# Tuning a minibinder against DisA

The target was the DisA bacterial checkpoint controller nucleotide-binding protein from Pseudomonadota, possibly a single domain of it.

Target sequence: MDTLAGLLRLIRCLDSRGIPAFSGLGLIVYETLSHLPCLPLAAAAADTQANEVVGALAEYSQRHSERHDGFHLLNRHFQLTHSAHYIAPPVSKVMRWQPSRCVGARTMTAVLASSVEGILLTASVSSDHSVRLFQAGKPVFEAIGGLPDG

Starting minibinder: SVDEAIKEEIRWAEEILDNPEDPQYDFFLIMHLILRLVIEILQKDPKNPKKLINEIRKLLRRARKFAERHGFDLDEVRTLEKLVKAAERRLN

The two are predicted to dock like this:
């Protein structure tokens, strides 16, 4: 399955639930995490037993803690393996000269993480449901105000 | 070394604060760099982690003043202040 199409489908399913007090979320789809520095936001934040990914993400996006602004990590099969993590991809001085601009910390983290070896695709979904997807440090999809239905 | 790499990143963050080109973008970049530096201190086992975390605390204080001067939201600063304090406790 195309990773881009799969993640968009997942985000559409998430949006269709009408999540109250939606705070946005960060998503990372990976082949391997060997090169991505990360740390759980809280000791109990990891959820390795979710049977329905969309349901789990909807639940996590309703939390009122700043800790739920972290990233959720999906393996290449779209299984949720890590929830609510601080993600700190490498940054170089070259970043100051890139033409793309981040609208916030979540989006910047998604852009940077998409350049890390082993990362297949990243997403930044804002509280207004704007969707931005990144691969290899570049935007590959954008829908301001949310995904279109049609 | 790990320590020297971390110090170089701190100096870069300080240069950005001294010579901002786009204050909103630079603020988010500084927040990201501070987060990454804390994670590196906790995970890469530098020789002088307490000294490095103290330098990050000083950097974060400068970043707070930067945000206050520009009227930026302090939520991310508060989050990182809590993270730095937790990291200090973990290093003891």

All structures and binding effects described here were computed, and none was measured.

## 1. Phe28Ile + Ile39Val

On binder helix 2, Phe28 rested against the target's Val103 and Gly104, and Ile39 against its Leu39 and Ala88. The pair made essentially no predicted difference to complex formation, and the starting sequence remained the working design. Ile28 met target Gly104 and Met108, while Val39 kept the same partners, suggesting that both sites tolerated smaller hydrophobic groups.

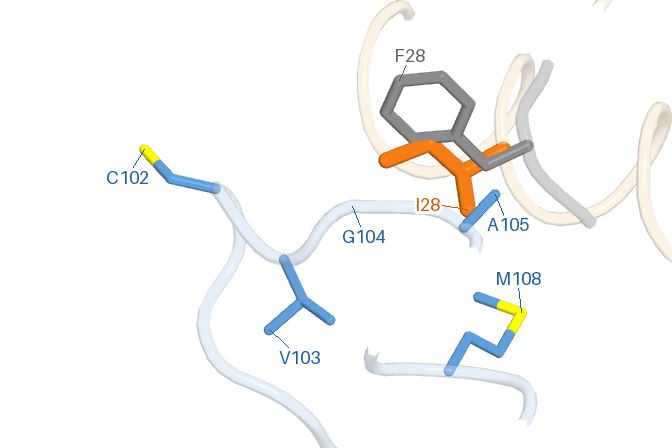
Phe28Ile near target Val103, Gly104 and Met108, with the old side chain gray, the new one orange and target residues blue. Dashes in these pictures mark polar contacts in a single prediction; the text counts only contacts that most of the models share.

## 2. Glu76His

Glu76, on binder helix 4, only grazed target Ala105. The variant was predicted to perform on par with the working design and was set aside. Histidine settled against Ala105, but the binder shifted, gaining a hydrogen bond to target Asp69 while loosening helix 1 contacts. These changes may have cancelled out.

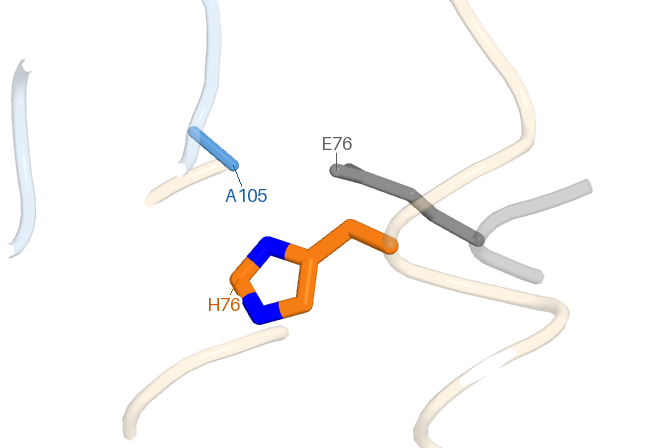
Glu76His beside target Ala105.

## 3. Ile10Tyr + Arg57Lys

Neither Ile10 on binder helix 1 nor Arg57 on helix 3 had a steady target partner. With these mutations, modelled binding strengthened, and the variant became the working design. The new residues also stayed off the target, so any effect was presumably indirect. Elsewhere, binder Glu15 gained a salt bridge to target Lys93 and binder Phe28 moved toward target Ala105 and Met108, although other contacts lapsed.

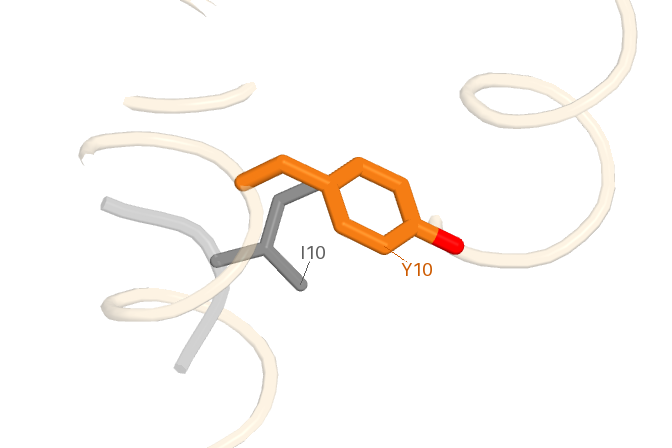
Ile10Tyr, with no target residue close enough to draw.

## 4. Trp12Arg + Asp26Val

Trp12, on binder helix 1, covered target Val91, Ser92 and Lys93, while Asp26 on helix 2 formed a salt bridge with target Arg96. Predicted binding got far worse, and the variant was dropped. No reliable bound arrangement emerged. Replacing a broad ring with a positive charge near Lys93 could have been responsible, as could removing the partner of Arg96.

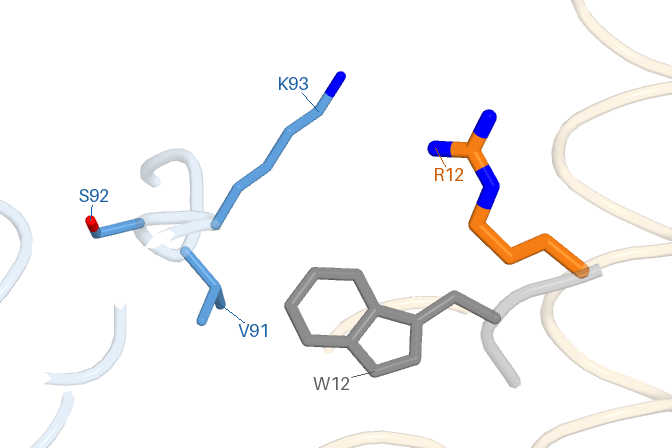
Trp12Arg with target Val91, Ser92 and Lys93.

## 5. Phe28Tyr + Leu42Phe

Binder Phe28 now lay against target Ala105, Met108 and Leu112, and Leu42, further along helix 2, brushed target Leu39. The computed consequence was a loss, so neither mutation was kept. Tyr28 traded Leu112 for Gly104, and Phe42 remained marginal. A hydroxyl may have suited this nonpolar patch poorly, though the bulkier residue at 42 could also have contributed.

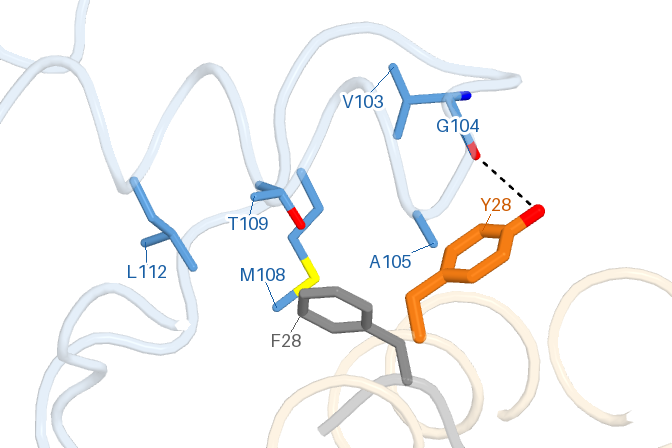
Phe28Tyr among target Gly104, Ala105, Met108 and Leu112.

## 6. Leu42Gln + Gln43Leu

Binder Leu42 skimmed target Leu39, and neighboring Gln43 hydrogen-bonded to the backbone of target Cys38. The variant roughly matched the working design in predicted binding and was not adopted. Gln42 stayed peripheral and Leu43 found no steady partner, so the hydrogen bond appeared dispensable.

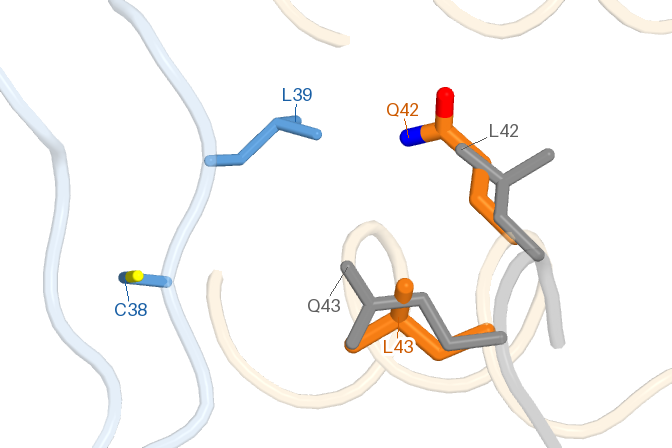
Leu42Gln + Gln43Leu near target Cys38 and Leu39.

## 7. Leu35Pro

Leu35, midway along binder helix 2, leaned on target Tyr86 and Ala88. With proline there, binding was expected to weaken sharply, and the mutation was discarded. The binder could no longer be placed with confidence. Proline lacks the backbone NH that a helix needs, so it probably distorted the main binding helix while also removing leucine's contacts.

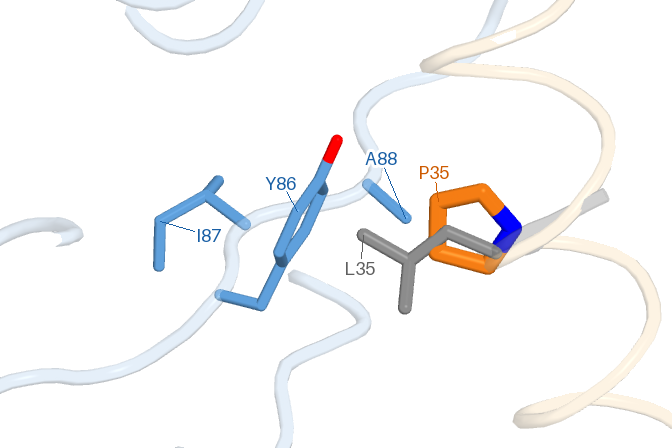
Leu35Pro beside target Tyr86, Ile87 and Ala88.

## 8. Gln43Leu

This time binder Gln43, with its hydrogen bond to the target Cys38 backbone, was replaced alone. Predicted binding improved, and the mutation joined the working design. Leu43 nestled against target Leu39, suggesting that this edge rewarded hydrophobic contact more than a hydrogen bond. In variant 6, the accompanying Leu42Gln had apparently masked that benefit.

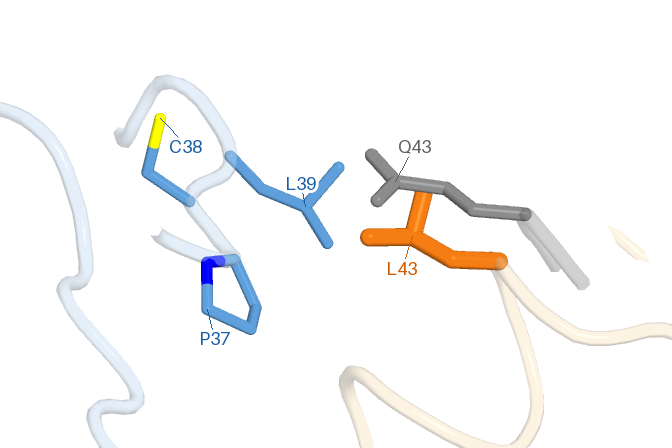
Gln43Leu with target Pro37, Cys38 and Leu39.

## 9. Leu33Ile + Ile39Val

On binder helix 2, Leu33 lightly touched target Val91, while Ile39 contacted target Leu39, Tyr86 and Ala88. The modelled effect on complex formation was a gain, and both mutations were carried forward. Ile33 had no steady target contact, and Val39 retained Leu39 and Ala88 but lost Tyr86. The contacts did not explain the gain, and neither mutation could be credited alone.

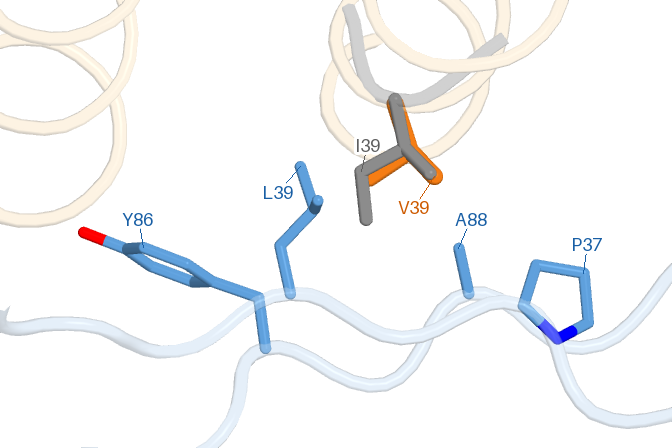
Ile39Val among target Pro37, Leu39, Tyr86 and Ala88.

## 10. Leu29Met

Leu29, on binder helix 2, sat against target Val91. The variant was predicted to perform far worse than the working design and was rejected. Methionine kept that contact, leaving no obvious explanation. Possibly its longer, more flexible chain fitted less snugly than branched leucine.

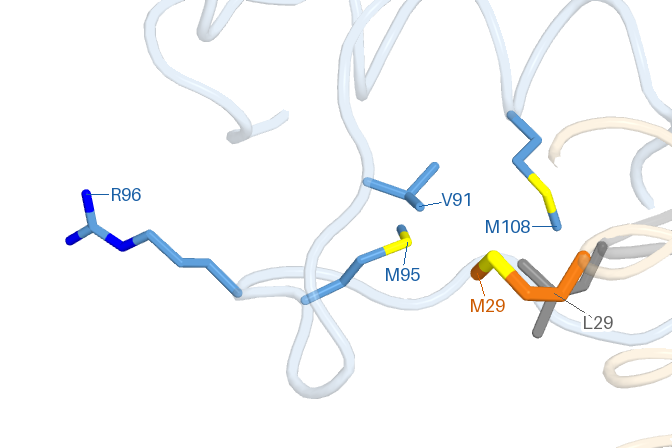
Leu29Met near target Val91, Met95, Arg96 and Met108.

## 11. Arg36Glu

Arg36, on binder helix 2, lay along target Ala88, Pro89 and Pro90 and hydrogen-bonded to the backbone of the first two. Reversing its charge was expected to weaken binding greatly, so arginine stayed. Glutamate made only glancing contact with this loop. Backbone carbonyls need hydrogen-bond donors, which arginine supplies and a carboxylate cannot, a likely reason for the loss.

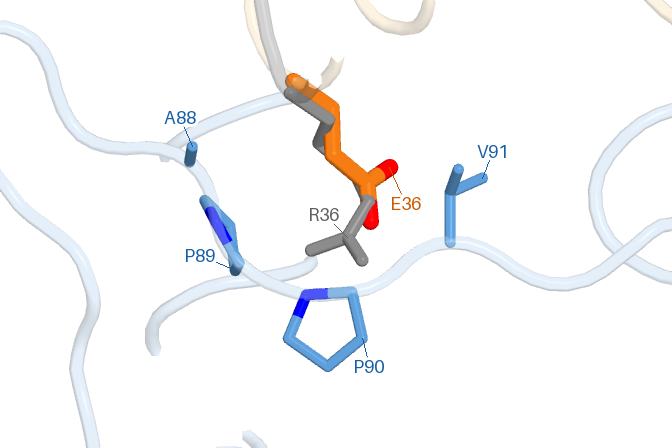
Arg36Glu along target Ala88, Pro89, Pro90 and Val91.

## 12. Phe28Ile + Ala86Arg

Binder Phe28 spanned target Val103, Gly104, Ala105 and Met108, whereas Ala86 on binder helix 4 had no steady partner. Computed binding got better, and this became the working design. Ile28 kept Gly104 and Met108, and Arg86 reached the backbone of target Pro40 and Leu41 with hydrogen bonds. The binder also gained contacts with target Arg96 and Trp97. Arginine's reach was a plausible cause, though this pairing did not isolate it.

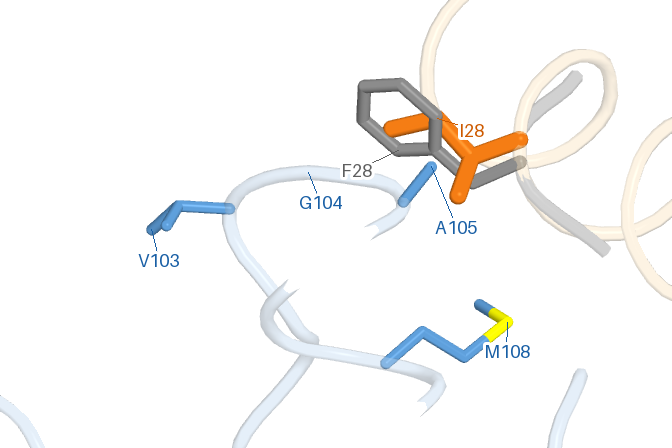
Phe28Ile with target Val103, Gly104, Ala105 and Met108.

## 13. Trp12Glu + Glu76Asp

Binder Trp12 still covered target Val91, Ser92 and Lys93, and binder Glu76 had no lasting contact. The predicted consequence was a large loss, and the pair was abandoned. Glu12 scarcely reached Lys93, and several binder contacts with target Arg96 and Trp97 vanished, although Asp76 hydrogen-bonded to the target Ala105 backbone. Together with variant 4, this suggested that position 12 needed tryptophan's broad surface more than either charge.

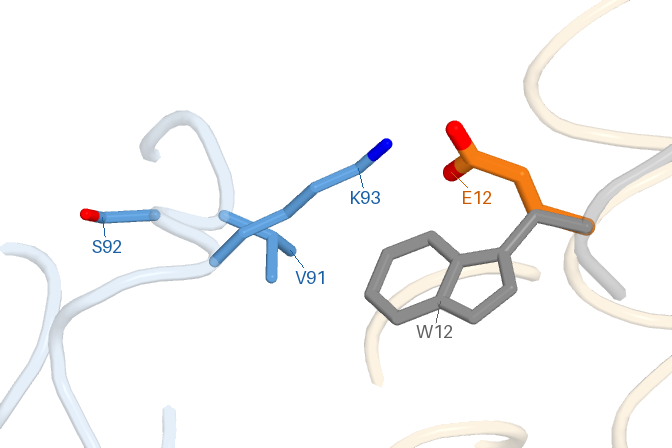
Trp12Glu beside target Val91, Ser92 and Lys93.

## 14. Glu8Ala + Asp73Ser

Glu8, on binder helix 1, brushed target Lys93, while Asp73, in a binder loop, had no steady partner. The variant fell short of the working design in predicted binding and was dropped. Neither replacement engaged the target. Losing a weak attraction to Lys93 might have mattered, but the contacts offered little evidence.

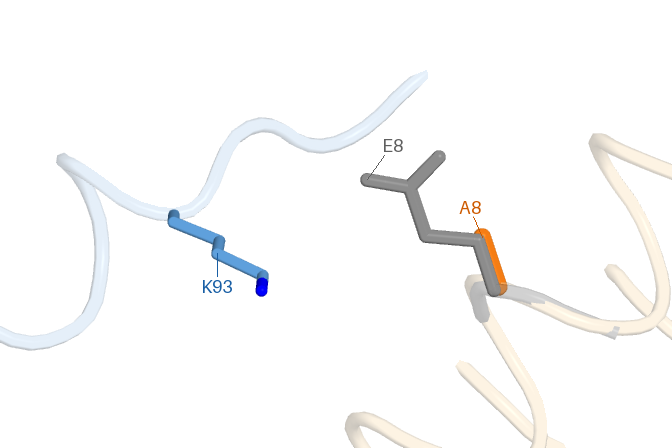
Glu8Ala near target Lys93.

## 15. Leu42Val + Asp73Ser

Binder Leu42 only grazed target Leu39, and binder Asp73 again stood clear. Binding was expected to persist about unchanged, so the working design stood. Val42 made firmer contact with Leu39, while Ser73 remained unengaged. This hinted that Glu8Ala had caused the preceding loss, unless valine was offsetting a cost of serine.

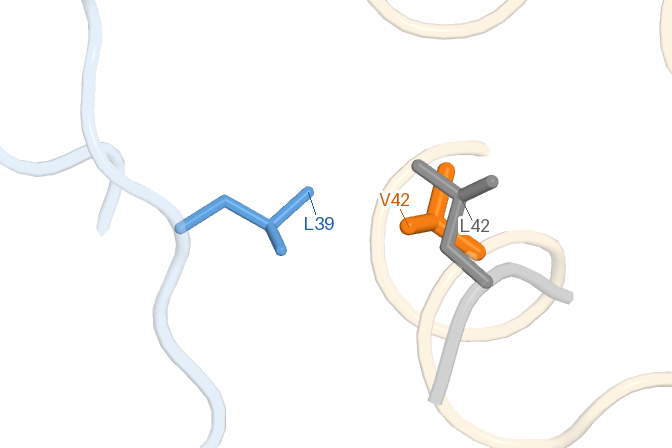
Leu42Val beside target Leu39.

## 16. His32Phe + Arg36Gln

His32, on binder helix 2, sat among target Ala88, Pro89, Val91, Met108 and Leu112 and hydrogen-bonded to the Pro89 backbone. Binder Arg36 bonded to the backbone of Ala88 and Pro89. Modelled binding got much worse, and both original residues stayed. Phe32 kept most of the nonpolar contacts but could not hydrogen-bond, and Gln36 bonded to the Val91 backbone instead. Leaving Ala88 and Pro89 without their donors was the likely cost.

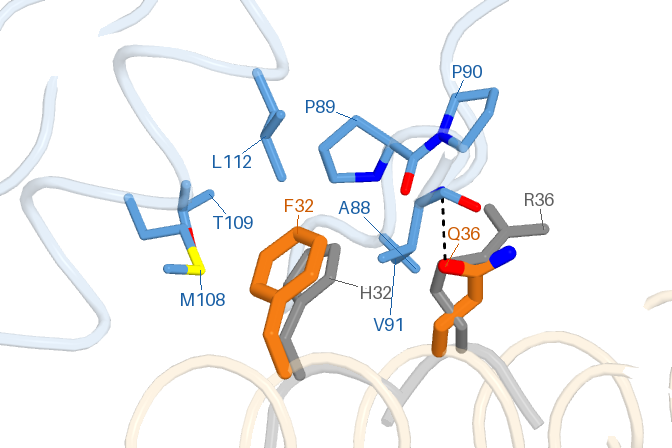
His32Phe + Arg36Gln with target Ala88 through Val91, Met108 and Leu112.

## 17. Pro20Glu + Arg86Gln

Pro20, in the binder's first loop, skimmed target Arg96, and binder Arg86 bonded to the backbone of target Pro40 and Leu41. The computed result was a loss, and the variant was set aside. Gln86 kept its hydrogen bond only to Pro40. Glu20 found no steady partner, and neighboring contacts with target Arg96 and Trp97 disappeared. Either a looser loop or a shorter, uncharged donor could have been responsible.

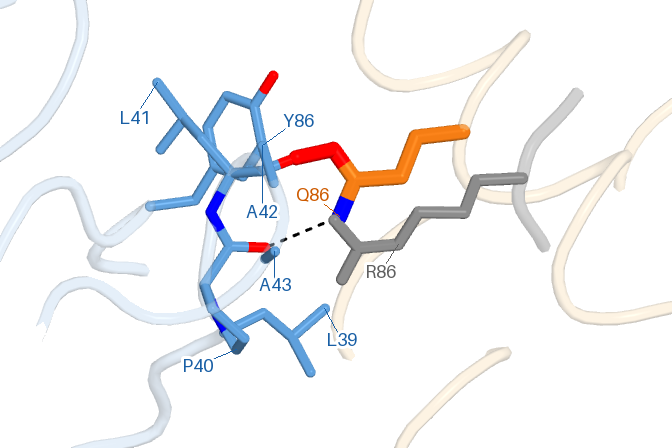
Arg86Gln near target Leu39, Pro40 and Leu41.

## 18. Leu83Asn + Arg86Leu

On binder helix 4, Leu83 rested on target Tyr86, and Arg86 held the backbone of target Pro40 and Leu41. The variant was predicted to perform far worse than the working design and was rejected. Asn83 still touched Tyr86 and hydrogen-bonded to it, while Leu86 hardly reached Leu41. Binder Arg90 picked up a bond to the Pro40 backbone, apparently too little to offset losing the donor at 86, the hydrophobic group at 83, or both.

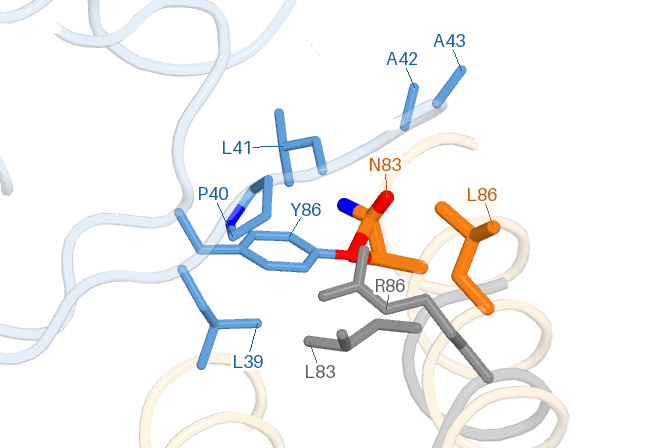
Leu83Asn + Arg86Leu with target Pro40, Leu41 and Tyr86.

## The resulting design

Variant 12 was the best overall, carrying Ile10Tyr + Phe28Ile + Leu33Ile + Ile39Val + Gln43Leu + Arg57Lys + Ala86Arg. Its predicted binding was far better than the starting design's, and its interface was modelled with confidence.

Final sequence: SVDEAIKEEYRWAEEILDNPEDPQYDFILIMHIILRLVVEILLKDPKNPKKLINEIKKLLRRARKFAERHGFDLDEVRTLEKLVKRAERRLN

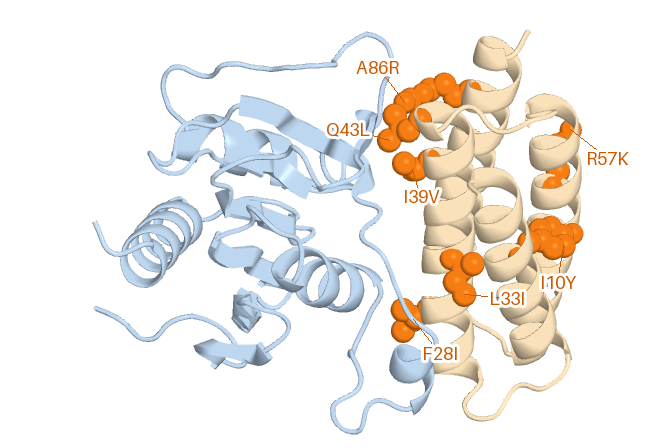
The final complex, with the target pale blue, the binder pale orange and side chains that differ from the start as orange spheres.

## What this target wants from a binder

The predictions favored an intact helix 2 carrying hydrogen-bond donors for the target's loop backbone: His32 for target Pro89, and Arg36 for target Ala88 and Pro89. Arg86 on binder helix 4 played a similar role at target Pro40 and Leu41, though it was never changed alone.

Around these, the models favored hydrophobic side chains of the right shape. Binder Ile28 and Leu29 met target Met108, binder Leu35 and Leu83 met target Tyr86, and binder Val39 and Leu43 met target Leu39. At the other end, binder Trp12 covered target Val91 through Lys93, and binder Asp26 paired with target Arg96.

Among single mutations, the predictions argued most clearly against proline at binder position 35, glutamate at 36 and even the conservative methionine at 29. Paired mutations also cautioned against a charged residue at 12 or weaker hydrogen bonding at 32 and 86.